Side-chain requirements for a minibinder against a cyanobacterial PEP-CTERM protein

The site considered here combines nonpolar side chains on strands with acidic residues and asparagine-bearing loops. A binder must cover the nonpolar surface while satisfying nearby polar groups, which give up their bonds to water on burial. The target is a PEP-CTERM sorting domain-containing protein from an unclassified member of the Cyanobacteriota. All structures and binding outcomes below come from computation, not experiment.

Target sequence: MKKLSTATLGTLLIWCGTTNLVQAGTVTNQVADVAGPICVFDASISTGSPNNGDYVGSVAGNPNKINYFLCIDQVDAVDFVFRVRNSGGKSEYVVETLNGNPGVVNFTGSNWVGYKFELGYGVGENFVKSGLQDQLSFDTPVRTAAPEPTSNKFTRLTHGWNTITWFGGVIPPNNQSSPAYFQLSIDVPDNISRFHPDGLSQFTIRQTPLTRLRSP

Starting binder, a 63-residue miniprotein: DNKIQLPPGWSLVSWLVLSLEDGIVEVKVIIKDESGERYKELIIRKKIDTPEQEIIEEKELPN

Predicted structure:
């Protein structure tokens, strides 16, 4: 006769059930805040596949999208703040400056010879870039099989885990008849408030037009 | 304040910034209703850094 183990099926189920949450950090469907010299903007955010990890496939095939347009009227950084719902995992989003049409317009009066994207937290003088351990990062083809970042105005980029800088082209002022397009991918972790300096469940995509390129 | 405001029940299909003059931006948008069967073209005049905006042209598009 088998000695009945004690409560043991229920114990195993509890143990298994508590360790395998499938939900992911997801971006809510509205921009939470903006800062900097934005003259006008709108954005669309959709999450079709939460917790998709490091997405493998085409840009068009990723159902997790952050799309927006803006114009910028002074040469300074602009910040888009996104809210994240905690959900137990990591989601990858394709970020496109596109809403039907390409979506970056230069009203600064100066040529832009570069354009920089940064991931981090906060806005303005309080902005800080994400840390290496935060899991908030740009995807790269070398690291994750993510699609290569693209632009219609720039042919070259430097690619880091929290910074992408485009160059090798120009965005002239008053380019509303030929707006700039950028596409890139980001990983959005769960529990992002652990890394936010103010404990908020938010992150920032910062964009900075560059009127000159500094030597590295 | 610089987010484009669309009529309730309509969503953005496309946009085009037309101009920025004297703190006023003009934007042409194509919007669709919740059913996806009706499309409109609007020209919106928006005073930057304020909540003020005005639809100055509106045209129903053929589907």
């Amino acid at each position: 006769m088998k000695k009945l183990s004690t409560a043991t099926l229920g114990t195993l189920l509890i143990w298994c059930g508590t360790t395998n949450l499938v939900q992911a950090g997801t971006v809510t469907n509205q921009v939470a805040d903006v800062a900097g010299p934005i003259c006008v903007f709108d954005a669309s955010i959709s999450t079709g596949s939460p917790n998709n990890g490091d997405y493998v496939g085409s840009v068009a095939g990723n159902p997790n999208k952050i799309n927006y347009f803006l114009c910028i009227d002074q040469v300074d950084a602009v910040d888009f703040v996104f809210r994240v719902r905690n959900s137990g995992g990591k989601s990858e989003y394709v970020v496109e400056t596109l809403n039907g049409n390409p979506g970056v317009v230069n009203f600064t009066g100066s040529n832009w010879v570069g354009y920089k994207f940064e991931l981090g937290y906060g806005v303005g003088e309080n902005f800080v870039k994400s840390g290496l351990q935060d899991q908030l990062s740009f995807d790269t083809p070398v690291r994750t099989a993510a699609p290569e970042p693209t632009s219609n105005k720039f042919t070259r980029l430097t690619h880091g885990w929290n910074t992408i800088t485009w160059f090798g082209g120009v965005i002239p002022p008053n380019n509303q008849s030929s707006p700039a397009y950028f596409q890139l991918s980001i990983d959005v972790p769960d529990n992002i408030s652990r890394f936010h300096p103010d404990g908020l469940s938010q992150f920032t995509i910062r964009q900075t037009p560059l009127t000159r390129l500094r030597s590295p | 304040d610089n987010k484009i405001q669309l009529p309730p029940g309509w969503s953005l299909v496309s946009w085009l910034v037309l101009s920025l003059e004297d703190g006023i931006v003009e934007v042409k948008v194509i919007i669709k209703d919740e059913s996806g069967e009706r499309y409109k073209e609007l020209i919106i005049r928006k005073k930057i850094d304020t909540p003020e905006q005005e639809i100055i042209e509106e045209k129903e598009l053929p589907n």

In the starting model, the binder's N-terminal loop lies along target Ile38 to Asp42, while its first strand runs past target Phe69, Asn99, Val105 and Phe107. Each variant is made from the running best, initially this design.

With I4F + V13E + L16Q + L20E in place, the binder is predicted to underperform the running best by a wide margin. Binder Ile4 had packed against target Val40, and Leu20 against Cys39 and Phe107, whereas Val13 and Leu16 were peripheral. No reliable pose remains. A carboxylate beside nonpolar surface is a plausible cost, but the substitutions cannot be separated.

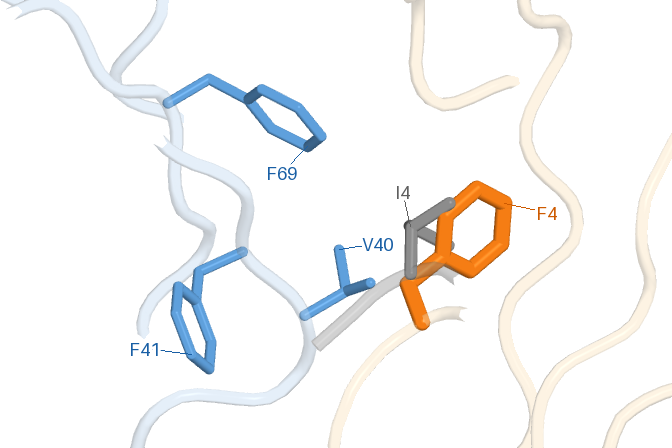
I4F overlaid on the earlier pose near target Val40, Phe41 and Phe69, with the old side chain gray, the new one orange and target residues blue. These views use one predicted model apiece and draw its polar contacts as dashes; the discussion ignores those that don't recur across predictions.

In comparison to the running best, the binder carrying L20A shows a large predicted loss of affinity. Leucine reached from the first strand to target Cys39 and Phe107. A methyl group is probably too short to cover them, and the complex is no longer modelled with confidence.

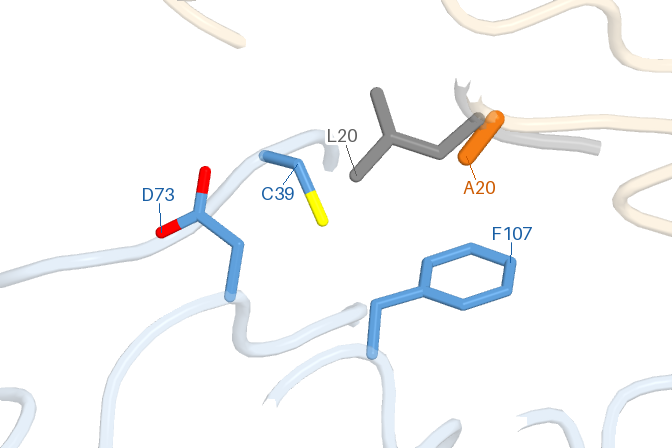
L20A overlaid on the earlier pose near target Cys39, Asp73 and Phe107.

Applied to this binder, L12N is predicted to be strongly detrimental. Leu12, also on the first strand, rested against target Phe69 and Asn99. Asparagine is similar in size but polar, so the absence of a credible pose suggests that the aromatic ring needs a hydrocarbon partner.

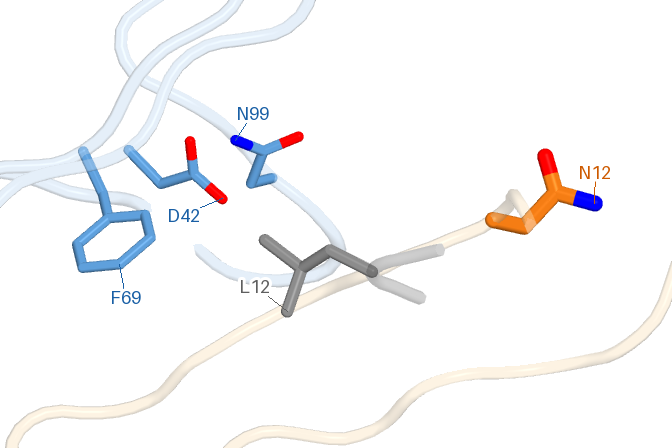
L12N overlaid on the earlier pose near target Asp42, Phe69 and Asn99.

If N2L is tested, it should come out far behind the running best. Binder Asn2 hydrogen-bonded to the backbone of target Ile38, touched Cys39 and paired main chain to main chain with Phe41. Leucine has no side-chain amide to offer, which may explain why its placement is uncertain.

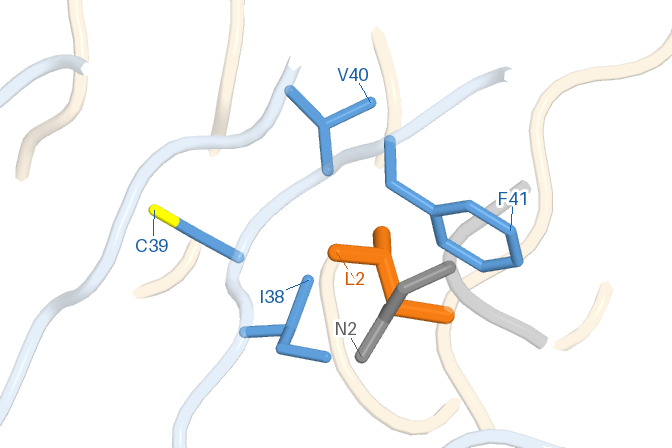
N2L overlaid on the earlier pose beside target Ile38 to Phe41.

The K3I + S14Y + W15Y + I48Y mutant should bind much less avidly than the running best. Binder Lys3 had formed a salt bridge with target Asp42, Ser14 met Gly100, Trp15 lay across Phe69 and its surroundings, and Ile48 touched Cys39. Charge loss or crowding could account for the unresolved complex, though no single substitution can be blamed.

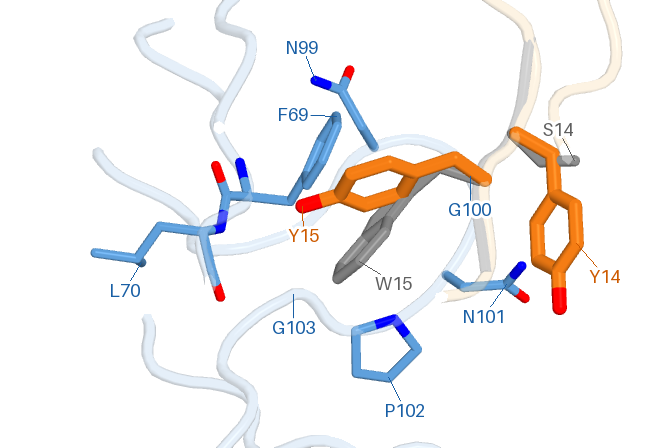
W15Y and S14Y overlaid on the earlier pose near target Phe69 and Asn99 to Gly103.

With N2F in place, the binder is expected to fall far short of the running best. The aromatic ring, like leucine, cannot donate a hydrogen bond to target Ile38, and again no dependable pose emerges. Both results suggest that hydrophobic surface cannot replace this polar contact.

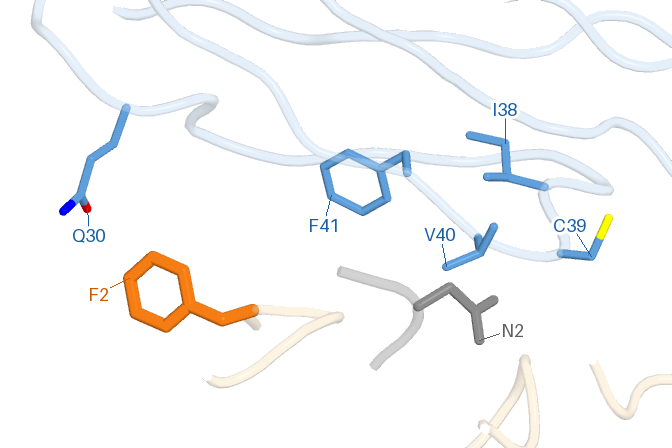
N2F overlaid on the earlier pose near target Gln30 and Ile38 to Phe41.

Relative to the running best, the binder carrying L18Y shows a predicted loss of affinity, and its pose is uncertain. Binder Leu18 had hydrogen-bonded to target Gln176 through its backbone. Tyrosine has the same backbone, so the contacts do not explain the decline.

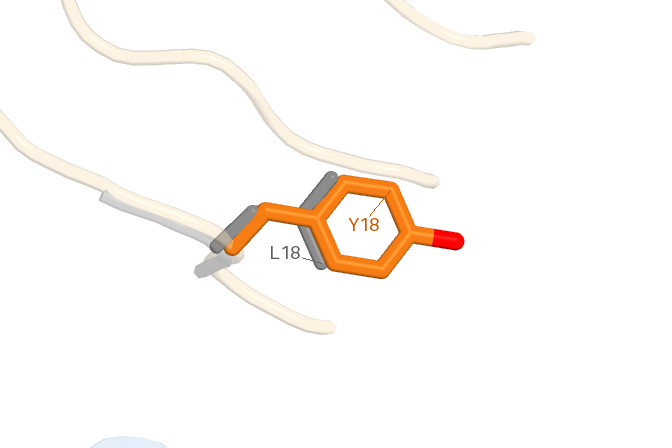
L18Y, with no target residue close enough to be drawn.

Applied alone, W15Y is predicted to be roughly neutral for binding. Tyrosine keeps tryptophan's packing on target Phe69, Asn99 and Gly103 and its backbone bond to Asn101. It loses Val105 but adds hydrogen bonds to the main chain of Asn101, Pro102 and Gly103, perhaps an even exchange. Trp15 stays in the running best.

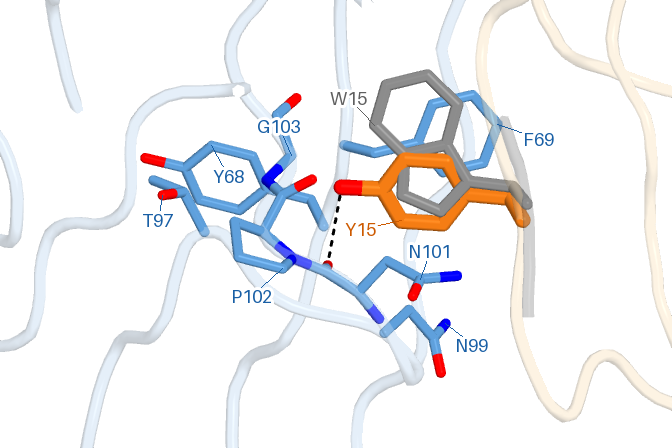
W15Y among target Phe69, Asn99, Asn101, Pro102 and Gly103.

If V17I is tested, it should finish ahead of the running best. Valine on the first strand touched target Val105 and Phe107, and isoleucine additionally reaches Val40 and Cys71. The extra carbon seems to fill nonpolar space while preserving the β-branching that suits a strand. This variant becomes the running best.

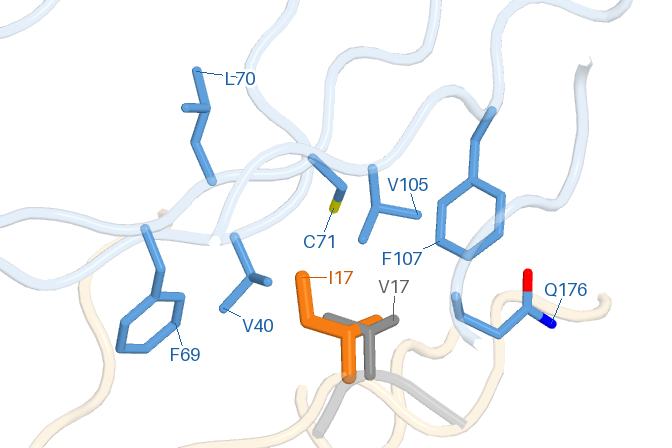
V17I among target Val40, Cys71, Val105 and Phe107.

The D1M + K3R + L20K + T50S mutant should bind more avidly than the running best. Arg3 retains the salt bridge to target Asp42 and now packs against it too. Lys20 preserves leucine's contacts with Cys39 and Phe107 and extends to Asp73, so its methylenes may supply the coverage alanine lacked while its amine approaches an acid. Binder positions 1 and 50 make no persistent contact, and Ile4 shifts from target Val40 to Asp42 and Phe69. The credit cannot be divided, and all four substitutions are carried forward.

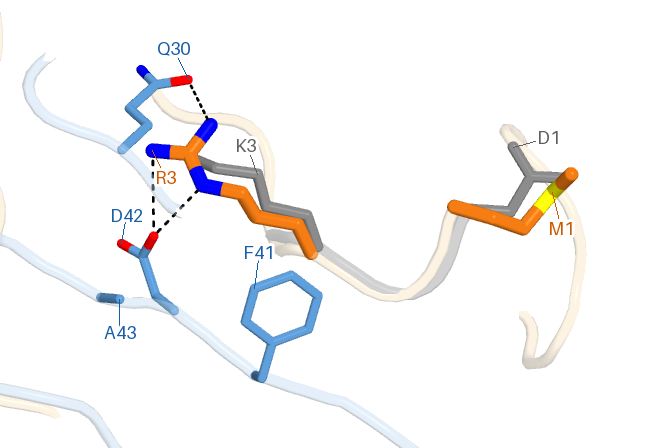
K3R and D1M near target Gln30, Phe41, Asp42 and Ala43.

With W15F + I17L + L18M + K46A in place, the binder is predicted to perform far below the running best. The changes remove Trp15's hydrogen-bonding ring nitrogen, reshape Ile17 in its nonpolar pocket, alter the marginal Leu18 and truncate Lys46, which lay against target Val40. No trustworthy pose is available to show which matters.

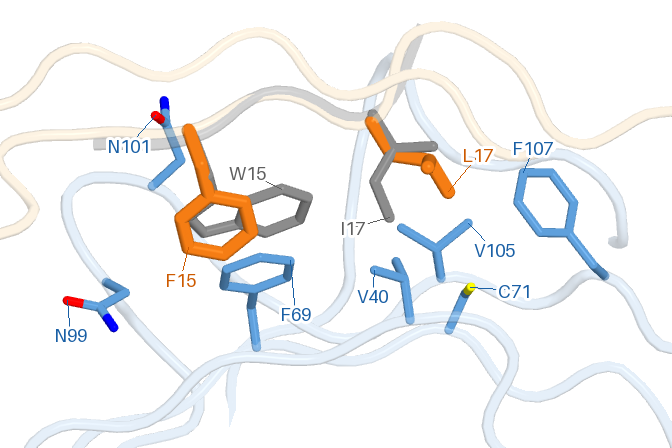
W15F and I17L overlaid on the earlier pose near target Val40, Phe69, Asn101 and Phe107.

Compared with the running best, the binder carrying W15I shows a computed loss of affinity. Isoleucine still touches target Phe69 and Pro102, but loses Asn99, Gly103 and the hydrogen bonds to Asn101, and the binder's N-terminal contacts also shift. Branching close to the backbone may hinder the strand's approach to this target loop.

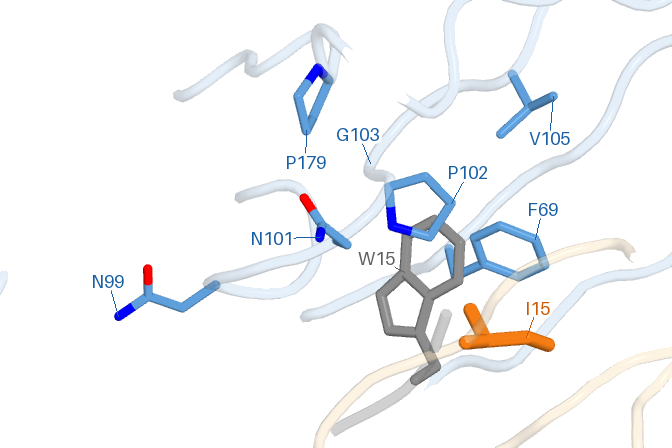
W15I near target Phe69, Asn99, Asn101 and Pro102.

Applied to the running best, I48S is predicted to be very damaging. Ile48, in a binder loop, covered target Cys39. Serine is smaller and polar, and probably leaves that patch poorly shielded, although the model is too uncertain to confirm it.

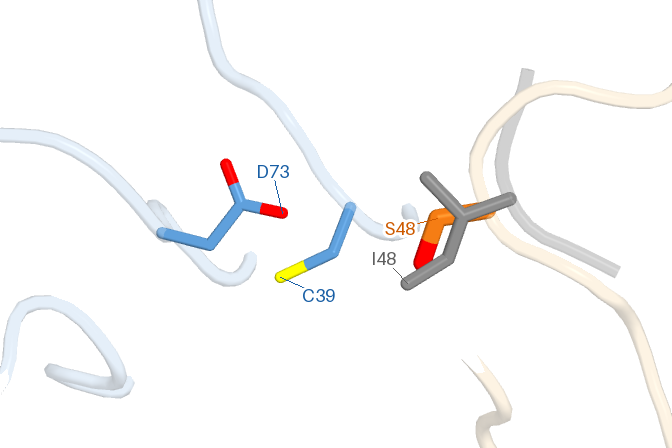
I48S overlaid on the earlier pose near target Cys39 and Asp73.

If L16H is tested, it should trail the running best. Leucine only grazed target Gln176, and histidine only grazes Asn101. Binder Ile4 also loses contact with target Phe69, but these small differences offer no clear explanation.

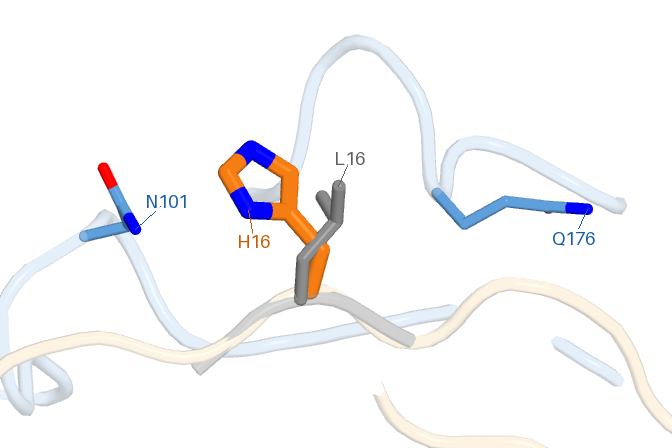
L16H near target Asn101 and Gln176.

The I4E mutant should bind far less avidly than the running best. Binder Ile4 paired its backbone with target Phe41 and packed against Asp42 and Phe69. Glutamate would place a negative charge between an acid and an aromatic ring, a likely reason that no convincing complex is found.

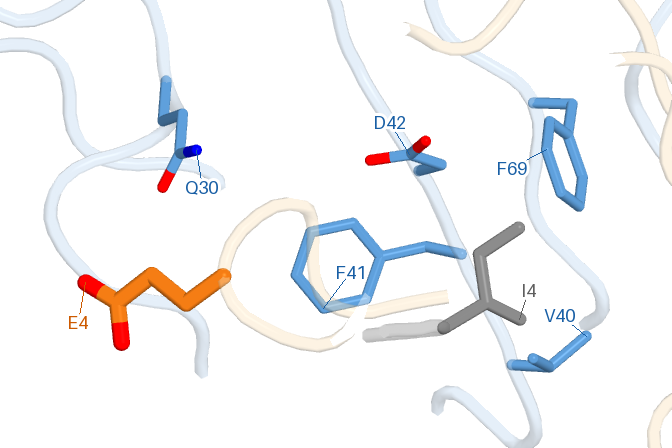
I4E overlaid on the earlier pose near target Phe41, Asp42 and Phe69.

With N2Y + V13Q + S14H + W15Y in place, the binder is predicted to underperform severely, with no settled pose. Binder Val13 and Ser14 had only brushed the target's Asn99 loop, and W15Y was tolerated in an earlier background. Losing the Asn2 bond to target Ile38 is the leading suspect, given the single substitutions there, but is not isolated here.

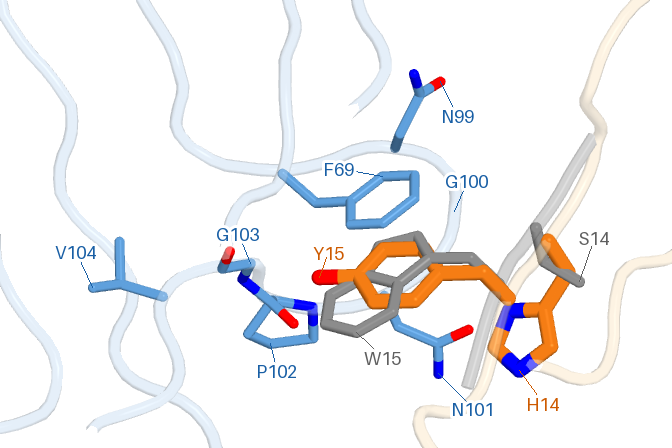
W15Y and S14H overlaid on the earlier pose near target Phe69 and Asn99 to Val104.

In comparison to the running best, the binder carrying W15A shows a predicted gain in affinity. Alanine gives up most of tryptophan's packing, yet keeps target Phe69 and the backbone bond to Asn101, and gains a main-chain hydrogen bond with Asn99. A small residue may let the backbones approach more closely, whereas tryptophan and tyrosine offset their bulk with polar contacts that isoleucine cannot make. Ala15 is carried forward.

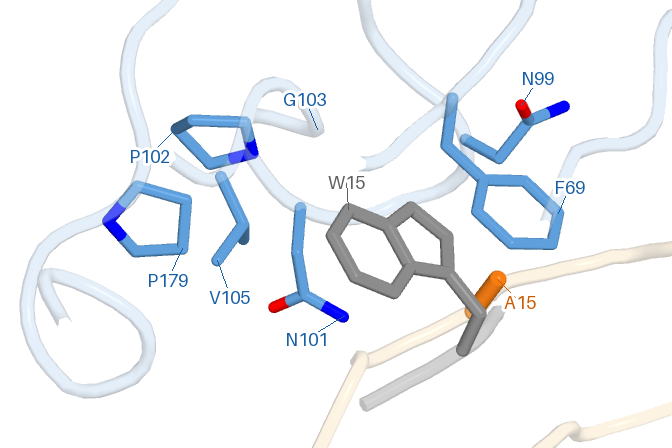
W15A near target Phe69, Asn99 and Asn101.

Applied to this binder, V25D is predicted to be highly detrimental. Val25, on the second strand, sat against target Cys39, Val40 and Cys71. Burying a carboxylate there would carry a heavy desolvation cost, consistent with the lack of a well-defined pose.

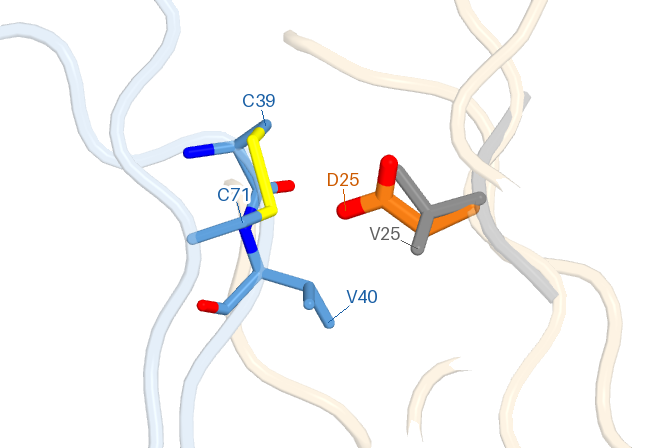
V25D overlaid on the earlier pose near target Cys39, Val40 and Cys71.

The best design overall carries D1M + K3R + W15A + V17I + L20K + T50S. It is predicted to bind far better than the starting design, and its interface is modelled with confidence.

Final sequence: MNRIQLPPGWSLVSALILSKEDGIVEVKVIIKDESGERYKELIIRKKIDSPEQEIIEEKELPN

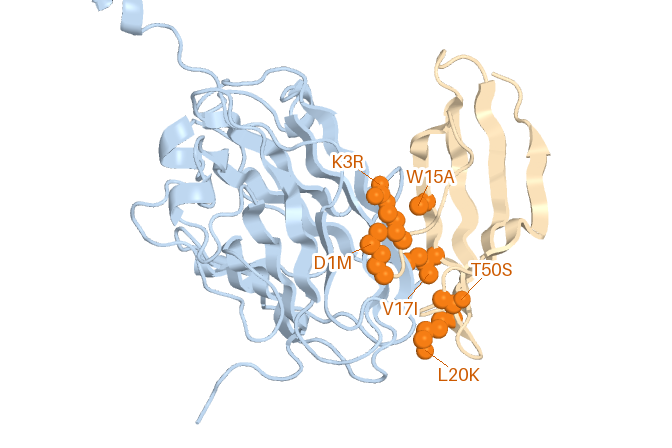
The final complex, with the target pale blue, the binder pale orange and side chains that differ from the start as orange spheres.

The predictions favor a nonpolar centre, with binder Ile4, Leu12, Ile17, Val25 and Ile48 covering target Cys39, Val40, Phe69, Cys71, Val105 and Phe107. Around it they favor Asn2 bonded to the target backbone, a basic residue at position 3 facing target Asp42, and a side chain at position 20 long enough to reach Phe107, as leucine and lysine do. At position 15, alanine does best, apparently by allowing main-chain bonding to the target's Asn99 loop. They argue against acidic or small polar residues in the centre, hydrophobic replacements for Asn2, alanine at position 20 and isoleucine at position 15, and, for less evident reasons, against histidine at 16 and tyrosine at 18.